The target was a heme-binding protein from Frankia.

Target sequence: MTVSLEDARRIIAAGERYAIHLGQPVNLAVVDHAGILVAHVRMDNARLGTVDISVDRACAARASALPSRLVNHTGGELGGGEPGDDGWFRPSSAAGSGLTGAVPLWRNGLIVGAVGVSGGPTPHDEAIARAAAAAY

Starting antibody Fv, numbered sequentially along each chain: VH: EVQLEESGPELVKPGASVKISCKASGYTSTADLSNWLRQKPGQGLEWIGWVIQDLTGYNEKFKDKATLTADTSSSIVYMHLSSLTSDDNAVYFCTRIPPTDDNVYWGEGTLLTVSS VL: DILMTQTPLSLPVSLGDQASISCRSSQSSLYSNGNYAFEWYLQKPGQSPTLLIYKASNRASGVPDRFSGSGSGTDFTLKISRVEAEDLGVYYCFQKGPSQNTFGAGTKLEVK

Backbone model:
């Protein structure tokens, strides 16, 4: 079971709408359950270098939704960690305390993909990703 | 039909704090983008900040004055204003944008009067 | 800081006339492309503002087709092809951005 292209287009359209309401141009990427890109949109005037970041964030969010033994391999974005973690630059564990700019997509309790957003401050990217995922 | 109900008028003393609420009805969503704005008597509109769930963004002018929170289970958004002075006399509006809608819904406004 | 200059500040008209309101942003910004985070609002006397135009040129639901928005870059225009009594009030432009959202000062549309 995986996110379809039709679903990915709906998710991205919702994210674009929300990005305009926040005044933040971004890149949005939807990956499937295997972490393979389904669709990507670059909004006009989105910051250079954020195309790949949106895809990487989607892949990381999908990977973070896997069993916990696999989740800790997918770092690489700067962010906060839990007390006792190796450093500031690793994502938090699955407690949901870190903002990533990406949201996994679920259907019937199974991971079907993820949406990743990049282009602005992390709170904007996260808000847009949540709005996009809500349209699934 | 979407409706936004703001809490009623507030009359407070200088130095006090107030919490204004904005409840949405007529739809269900946990991902609305909510904004707060103010309009001083005889003046134009100023943007204060936005809130969605646990995320916020503020106009730098208001970051030490306003705190925005959301209770998604009840569809209520709050704005806490602190250290009030007569400069804060205004009508305060909430707006809400559901993730699936291009429209912007407005509350009726909350009159805040700070007097000694 | 982004400054929004709205002109004119007062626009007296006869009913049935065309009206034109301009808004200029001080910043040639991220909004100068095809999907603008730019809106027009109408505030009628004693009421909350309501959305007229979003994305610079799209009419909001229920807005009559006599209202139109145009422009790009830093310069935007709202036109009313035939002013009706229900159109009287104060018009605000509003630009949204990554670090700042800004209203224009307003244009009062009134019968002369």
């Amino acid at each position: 079971m995986t996110v379809s292209l039709e679903d990915a287009r709906r998710i991205i359209a919702a994210g674009e709408r929300y990005a305009i309401h926040l005044g933040q141009p971004v890149n949005l990427a939807v990956v499937d359950h295997a972490g393979i890109l389904v669709a990507h949109v670059r909004m006009d005037n989105a910051r250079l270098g954020t195309v790949d970041i949106s895809v990487d964030r989607a892949c990381a969010a999908r990977a973070s939704a896997l069993p916990s033994r696999l989740v800790n391999h997918t770092g690489g974005e700067l962010g906060g960690g839990e007390p006792g973690d190796d450093g500031w630059f690793r994502p938090s564990s699955a407690a949901g305390s870190g903002l990533t700019g990406a949201v996994p997509l679920w259907r019937n309790g199974l991971i079907v993909g993820a949406v990743g957003v990049s282009g602005g401050p992390t709170p904007h990217d996260e808000a847009i990703a949540r709005a996009a995922a809500a349209a699934y | 039909e979407v409706q936004l109900e703001e809490s009623g008028p507030e009359l407070v003393k200088p130095g006090a704090s107030v919490k204004i609420s904005c409840k949405a009805s007529g739809y269900t969503s946990t991902a609305d983008l909510s904004n707060w704005l103010r309009q001083k008597p005889g003046q134009g509109l100023e943007w204060i900040g936005w809130v969605i769930q646990d995320l916020t963004g503020y106009n730098e002018k208001f970051k030490d004055k306003a705190t925005l929170t959301a209770d998604t289970s009840s569809s209520i958004v709050y704005m806490h204003l602190s250290s009030l002075t007569s400069d804060d006399n205004a009508v305060y509006f909430c707006t809400r944008i559901p993730p699936t809608d291009d429209n912007v819904y407005w509350g009726e406004g909350t009159l805040l009067t700070v007097s000694s | 800081d982004i400054l929004m200059t709205q002109t004119p500040l007062s626009l007296p008209v006869s009913l049935g006339d065309q009206a034109s309101i301009s808004c200029r942003s001080s910043q040639s910004s991220l909004y100068s492309n095809g999907n603008y985070a730019f809106e027009w609002y109408l505030q009628k006397p004693g009421q909350s503002p309501t959305l007229l135009i979003y994305k610079a040129s799209n009419r909001a639901s229920g807005v009559p087709d006599r209202f139109s928005g145009s422009g790009s870059g830093t310069d935007f225009t709202l036109k009313i092809s035939r002013v009706e009594a229900e159109d009287l009030g104060v018009y605000y432009c509003f630009q949204k951005g990554p670090s700042q959202n800004t209203f224009g000062a307003g244009t009062k549309l009134e019968v002369k």

All structures and outcomes described here were computed rather than measured, and remain unverified predictions.

## Light-chain L30→P

Where light-chain L30→P was made, the predicted affinity climbed. The leucine, in CDR-L1, had formed a backbone hydrogen bond to target N45, whereas the proline had no stable contact. Nearby, light-chain Y36 settled against target I20 and P25, and light-chain Y31 exchanged its hydrogen bond to target G23 for contact with P121. Proline restricts the backbone, so the benefit may have come from repositioning its neighbours. This design became the parent.

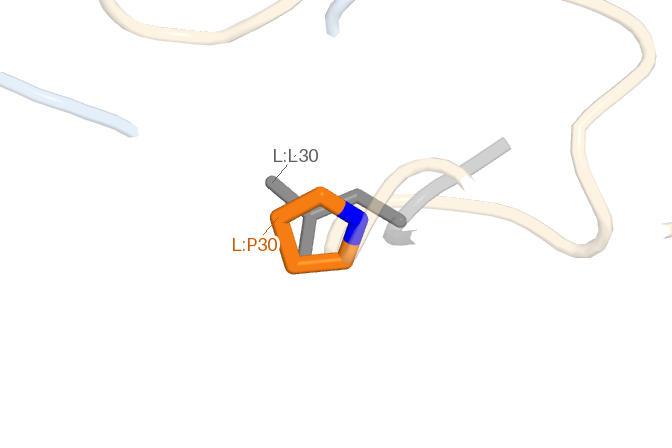
Light-chain L30→P, with the old side chain (gray) overlaid on the pose of the new (orange) and no target residue (otherwise blue) near enough to draw. Only one of the repeated predictions is pictured each time, with dashes for its possible hydrogen bonds; a bond that most other predictions lack is treated as absent in the text.

## Heavy-chain D101→A and light-chain Y36→Q

After heavy-chain D101→A and light-chain Y36→Q, the computed affinity was lower than the parent's. Heavy-chain position 101 only grazed target R17 with either residue. Light-chain Y36, however, had rested against target I20, G23, P25, M43 and D44, and glutamine held none of them. Loss of the aromatic ring was the likelier cause, although the mutations were not separated. Neither was kept.

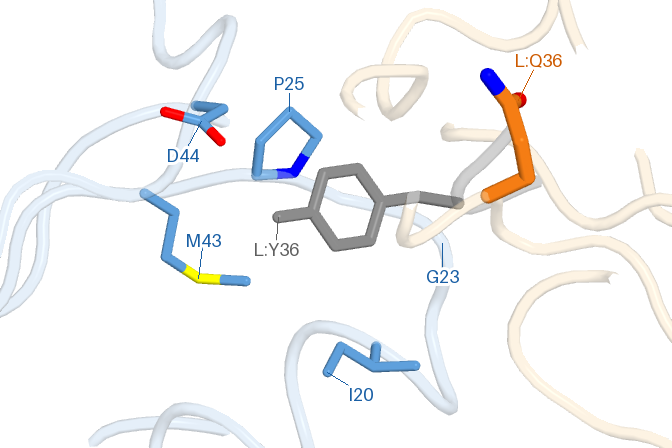
Light-chain Y36→Q beside target I20, G23, P25, M43 and D44.

## Light-chain A37→W

When light-chain A37→W was applied, binding was predicted to weaken. The CDR-L1 alanine had only brushed target G23, while tryptophan covered I20, G23 and P25. The adjacent light-chain Y36 lost its hold on target P25 and M43, suggesting that the bulky indole competed for a surface already occupied. The parent was retained.

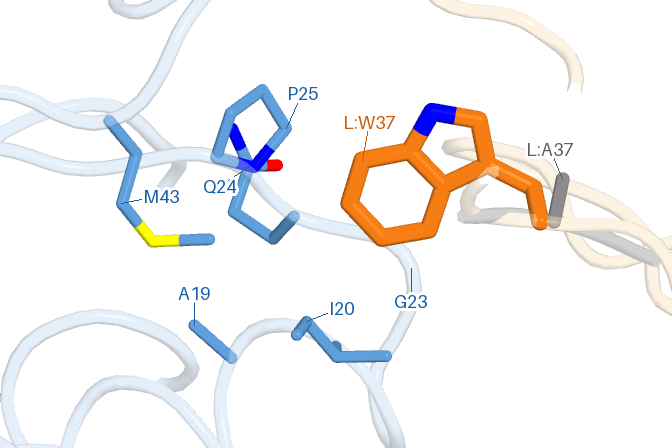
Light-chain A37→W near target I20, G23, P25 and M43, with the parent overlaid on the new pose.

## Heavy-chain L33→Y

Carrying heavy-chain L33→Y, the modelled complex appeared far less stable than the parent. This CDR-H1 leucine had lain against target Y18 and L22, with a backbone hydrogen bond to Y18. Tyrosine touched both residues and target H21, but the hydrogen bond disappeared. The larger ring may have kept the backbone from seating against the helix, and the mutation was discarded.

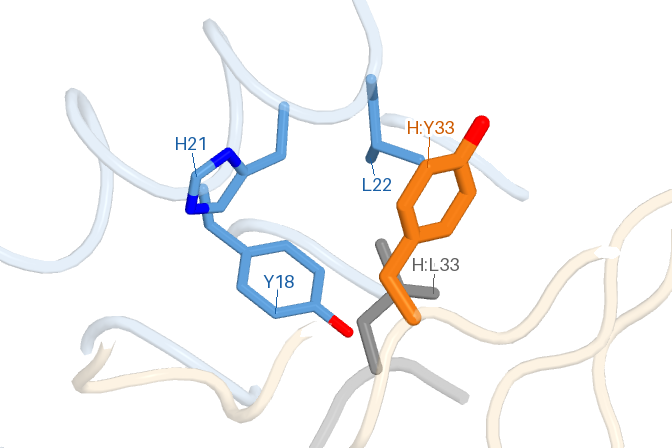
Heavy-chain L33→Y with target Y18, H21 and L22.

## Heavy-chain L55→Y and D102→Q, light-chain Y31→V

Our model estimated that heavy-chain L55→Y and D102→Q, together with light-chain Y31→V, greatly diminished binding. In the parent, heavy-chain L55 had contacted target L99, E126, A127 and R130, heavy-chain D102 had formed a salt bridge with target R17, and light-chain Y31 had met target Q24, P25 and P121. The variant could not be placed reliably, so its contacts were unknown. Added bulk, a lost charge or a missing ring could each have contributed, and none of the mutations was kept.

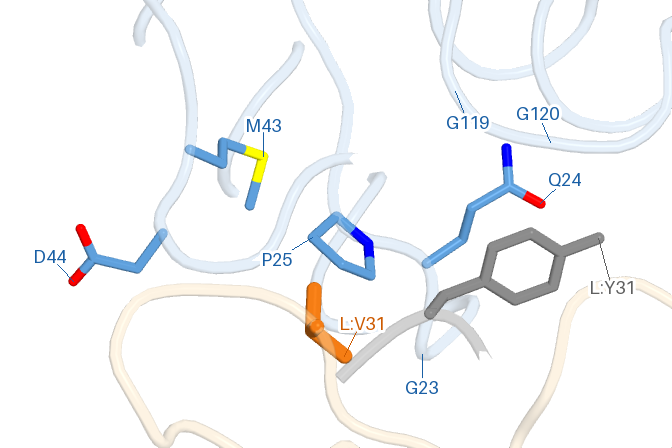
Light-chain Y31→V laid onto the parent's pose, near target G23, Q24, P25 and M43.

## Light-chain S29→G

Where light-chain S29→G was made, the predicted affinity was essentially preserved. Neither residue engaged the target consistently from this CDR-L1 position. Light-chain P98 gained a backbone hydrogen bond to target H124 while light-chain Y31 left target P121, shifts that may have offset each other. The serine stayed.

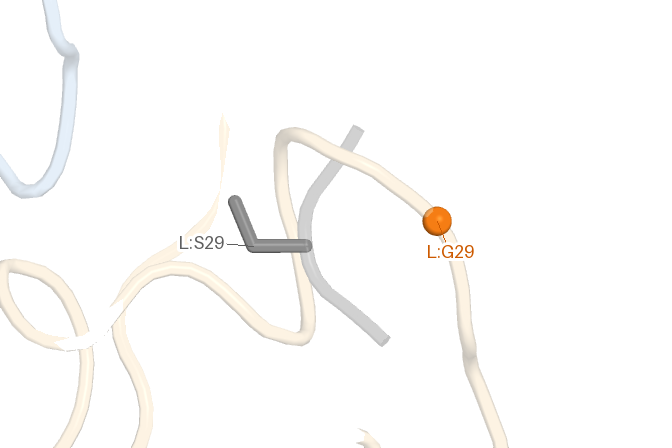
Light-chain S29→G, with the parent overlaid on the new pose and no target residue within drawing range.

## Light-chain K96→D

After light-chain K96→D, the expected affinity was far lower. The CDR-L3 lysine had donated hydrogen bonds to the backbone of target I20 and H21 and lain along H21, L22 and G23. A helix ends there, and its exposed carbonyls suit a long, positive side chain. Aspartate probably could neither reach nor complement them, although no dependable pose was obtained for the variant. The lysine was retained.

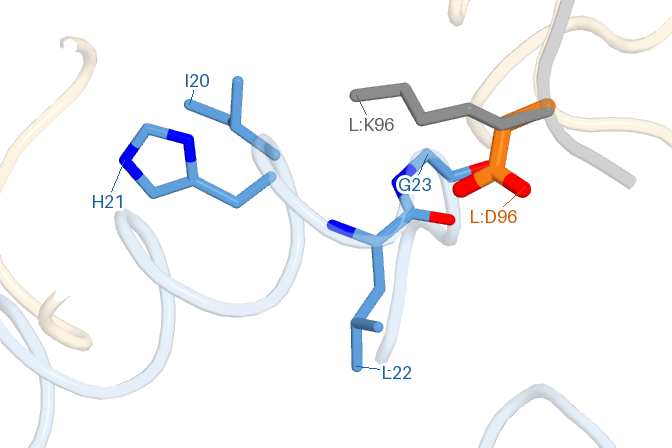
Light-chain K96→D laid onto the parent's pose, with target I20, H21, L22 and G23.

## Heavy-chain I52→L

When heavy-chain I52→L was applied, the modelled interaction strengthened. Leucine kept the contacts of this CDR-H2 position with target Y18 and A127 and also reached R130, while heavy-chain W50 gained contact with target P123. Because the two side chains share size and hydrophobicity, the position of the branch probably improved the fit. This design became the parent.

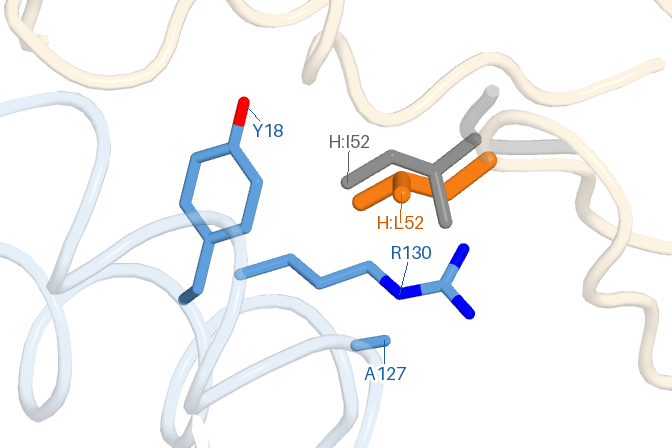
Heavy-chain I52→L among target Y18, A127 and R130.

## Heavy-chain L33→V and I97→V

Carrying heavy-chain L33→V and I97→V, the predicted complex appeared much less stable than the parent. Both original residues had hydrogen-bonded through their backbones to target Y18 and leaned on H21, with the leucine also covering Y18 and L22. The variant's placement was too uncertain to interpret. The shorter valines may have left this region underfilled, but their separate effects were unknown. Both were dropped.

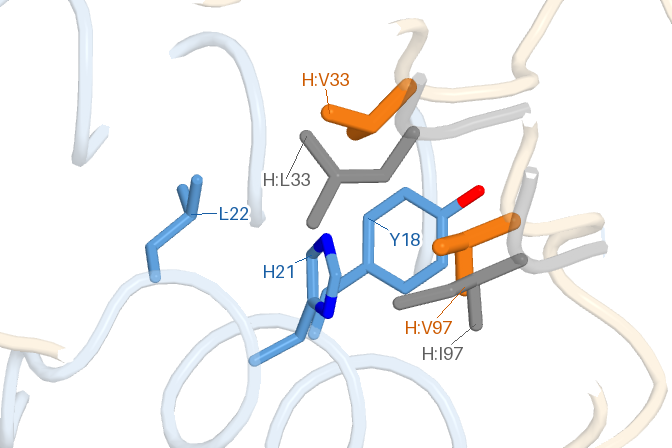
Heavy-chain L33→V and I97→V with target Y18, H21 and L22.

## Light-chain Y31→F and S32→G

Our model estimated that light-chain Y31→F with S32→G boosted binding. In this parent the tyrosine had only skimmed target P25 and N45, whereas phenylalanine nestled against I20, G23, Q24, P25 and M43. The serine had made no lasting contact, and glycine lightly touched target D44. Removing the ring's hydroxyl plausibly suited this largely nonpolar patch, and glycine may have let the loop adjust, but neither mutation was tested alone. Both were carried forward.

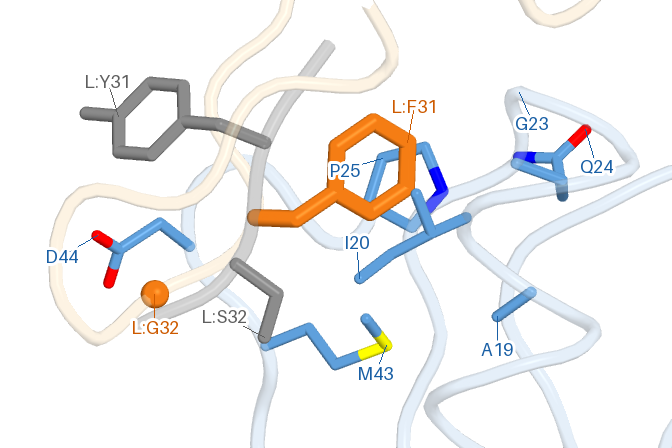
Light-chain Y31→F and S32→G beside target I20, G23, Q24, P25, M43 and D44.

## Heavy-chain A31→D

Where heavy-chain A31→D was made, the computed affinity held roughly steady. Aspartate preserved this CDR-H1 position's backbone hydrogen bond to target Y18 and added contact with A134. A carboxylate probably gained little from meeting a methyl group, and the mutation was not adopted.

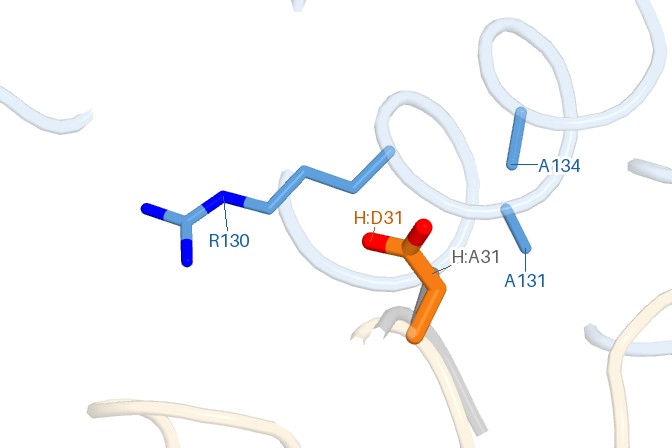
Heavy-chain A31→D near target R130, A131 and A134.

## Heavy-chain A31→Y

After heavy-chain A31→Y, the predicted affinity was about the same. Tyrosine reached target R130 and A134, and the backbone bond to Y18 again survived. Among other shifts, heavy-chain W50 gained a hydrogen bond to target H124 and heavy-chain I97 lost its bond to target Y18. With alanine, aspartate and tyrosine performing alike, this position seemed to contribute mainly through its backbone. The parent was unchanged.

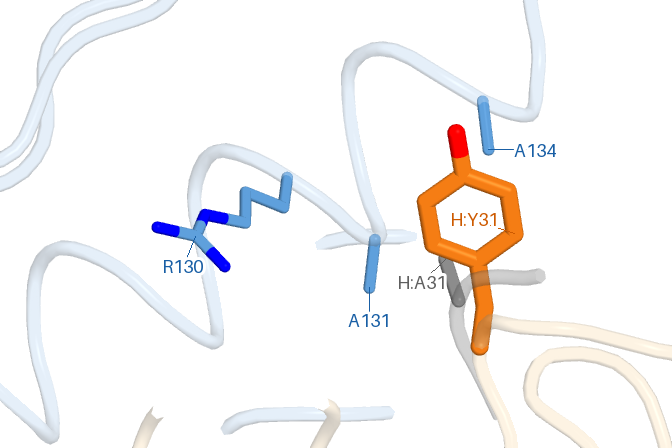
Heavy-chain A31→Y near target R130, A131 and A134.

## Heavy-chain T100→Q and light-chain K55→F

When heavy-chain T100→Q and light-chain K55→F were applied, binding was expected to persist largely unchanged. In CDR-H3, glutamine traded a marginal approach to target R17 for contact with A135. In CDR-L2, phenylalanine kept the lysine's contact with target I20 and added R17 and H21. However, heavy-chain P99 lost its backbone hydrogen bond to target R17, which may have cancelled the extra packing. Neither mutation was kept.

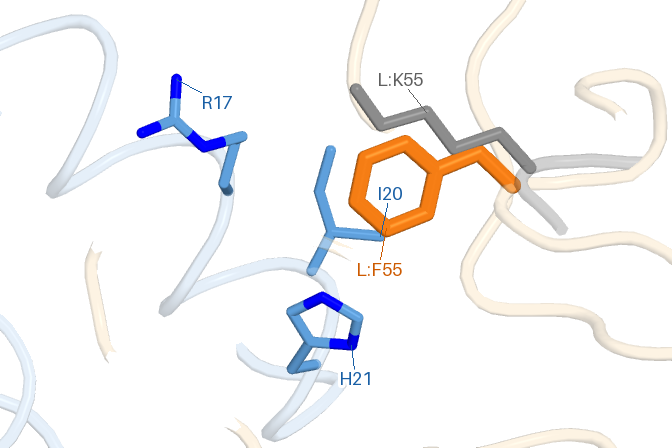
Light-chain K55→F with target R17, I20 and H21.

## Heavy-chain D54→E and D101→E, light-chain N101→K

Carrying heavy-chain D54→E and D101→E with light-chain N101→K, the modelled complex appeared more stable than the parent. Heavy-chain E54 maintained the salt bridge with target R130, and heavy-chain E101 turned a faint contact with target R17 into a backbone hydrogen bond. Light-chain K101, replacing a disengaged asparagine in CDR-L3, lay against target L22 and hydrogen-bonded to its backbone. Another lysine at the helix end was chemically reasonable, but the gain could not be assigned to any one mutation. All were retained.

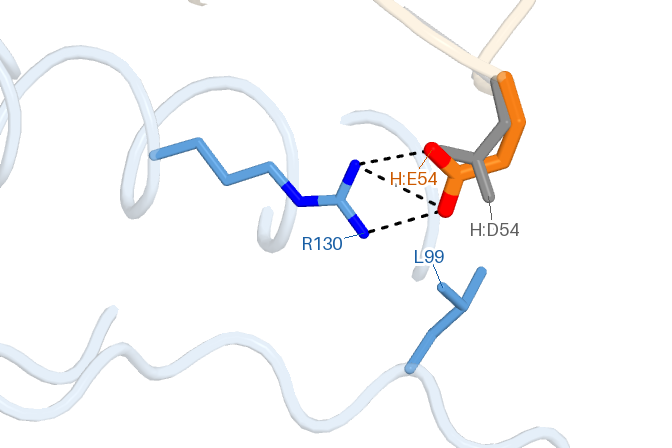
Heavy-chain D54→E beside target L99 and R130.

## The resulting design and the target's preferences

The best design combined heavy-chain I52→L, D54→E and D101→E with light-chain L30→P, Y31→F, S32→G and N101→K. It had a confidently modelled interface and was predicted to bind far better than the starting antibody.

Final sequence: VH: EVQLEESGPELVKPGASVKISCKASGYTSTADLSNWLRQKPGQGLEWIGWVLQELTGYNEKFKDKATLTADTSSSIVYMHLSSLTSDDNAVYFCTRIPPTEDNVYWGEGTLLTVSS VL: DILMTQTPLSLPVSLGDQASISCRSSQSSPFGNGNYAFEWYLQKPGQSPTLLIYKASNRASGVPDRFSGSGSGTDFTLKISRVEAEDLGVYYCFQKGPSQKTFGAGTKLEVK

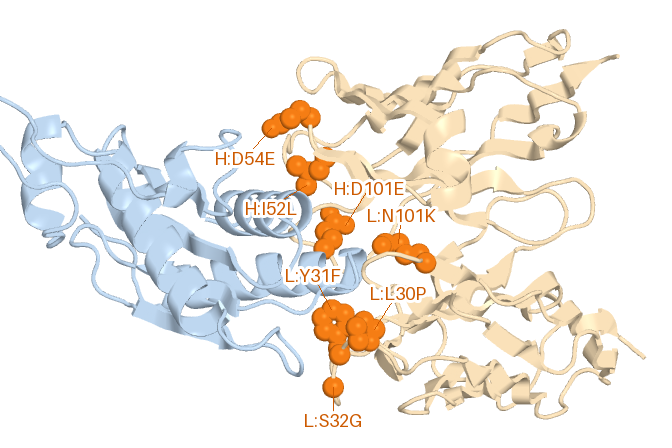
The final complex, with the target in pale blue, the binder in pale orange and the mutated side chains as orange spheres.

The predictions favored aliphatic side chains of closely matched size against target Y18, H21, L22 and A127: leucine at heavy-chain 33, 52 and 55, and isoleucine at heavy-chain 97, with heavy-chain W50 covering target P123 and H124. The favored designs paired acidic residues at heavy-chain 54 and 102 with target R130 and R17, respectively, and the best placed lysines at light-chain 96 and 101 by the helix end at target H21 and L22. The patch around target I20, G23, P25 and M43 was best served by a CDR-L1 with proline at 30, phenylalanine at 31, glycine at 32 and tyrosine retained at 36.

The predictions disfavored tyrosine at heavy-chain 33, tryptophan at light-chain 37 and aspartate at light-chain 96, as well as combinations that shortened the central aliphatic residues or removed a CDR-L1 aromatic ring. Enlarging heavy-chain 31 added contact without improving predicted affinity, which suggested that fit mattered more than the amount of surface touched.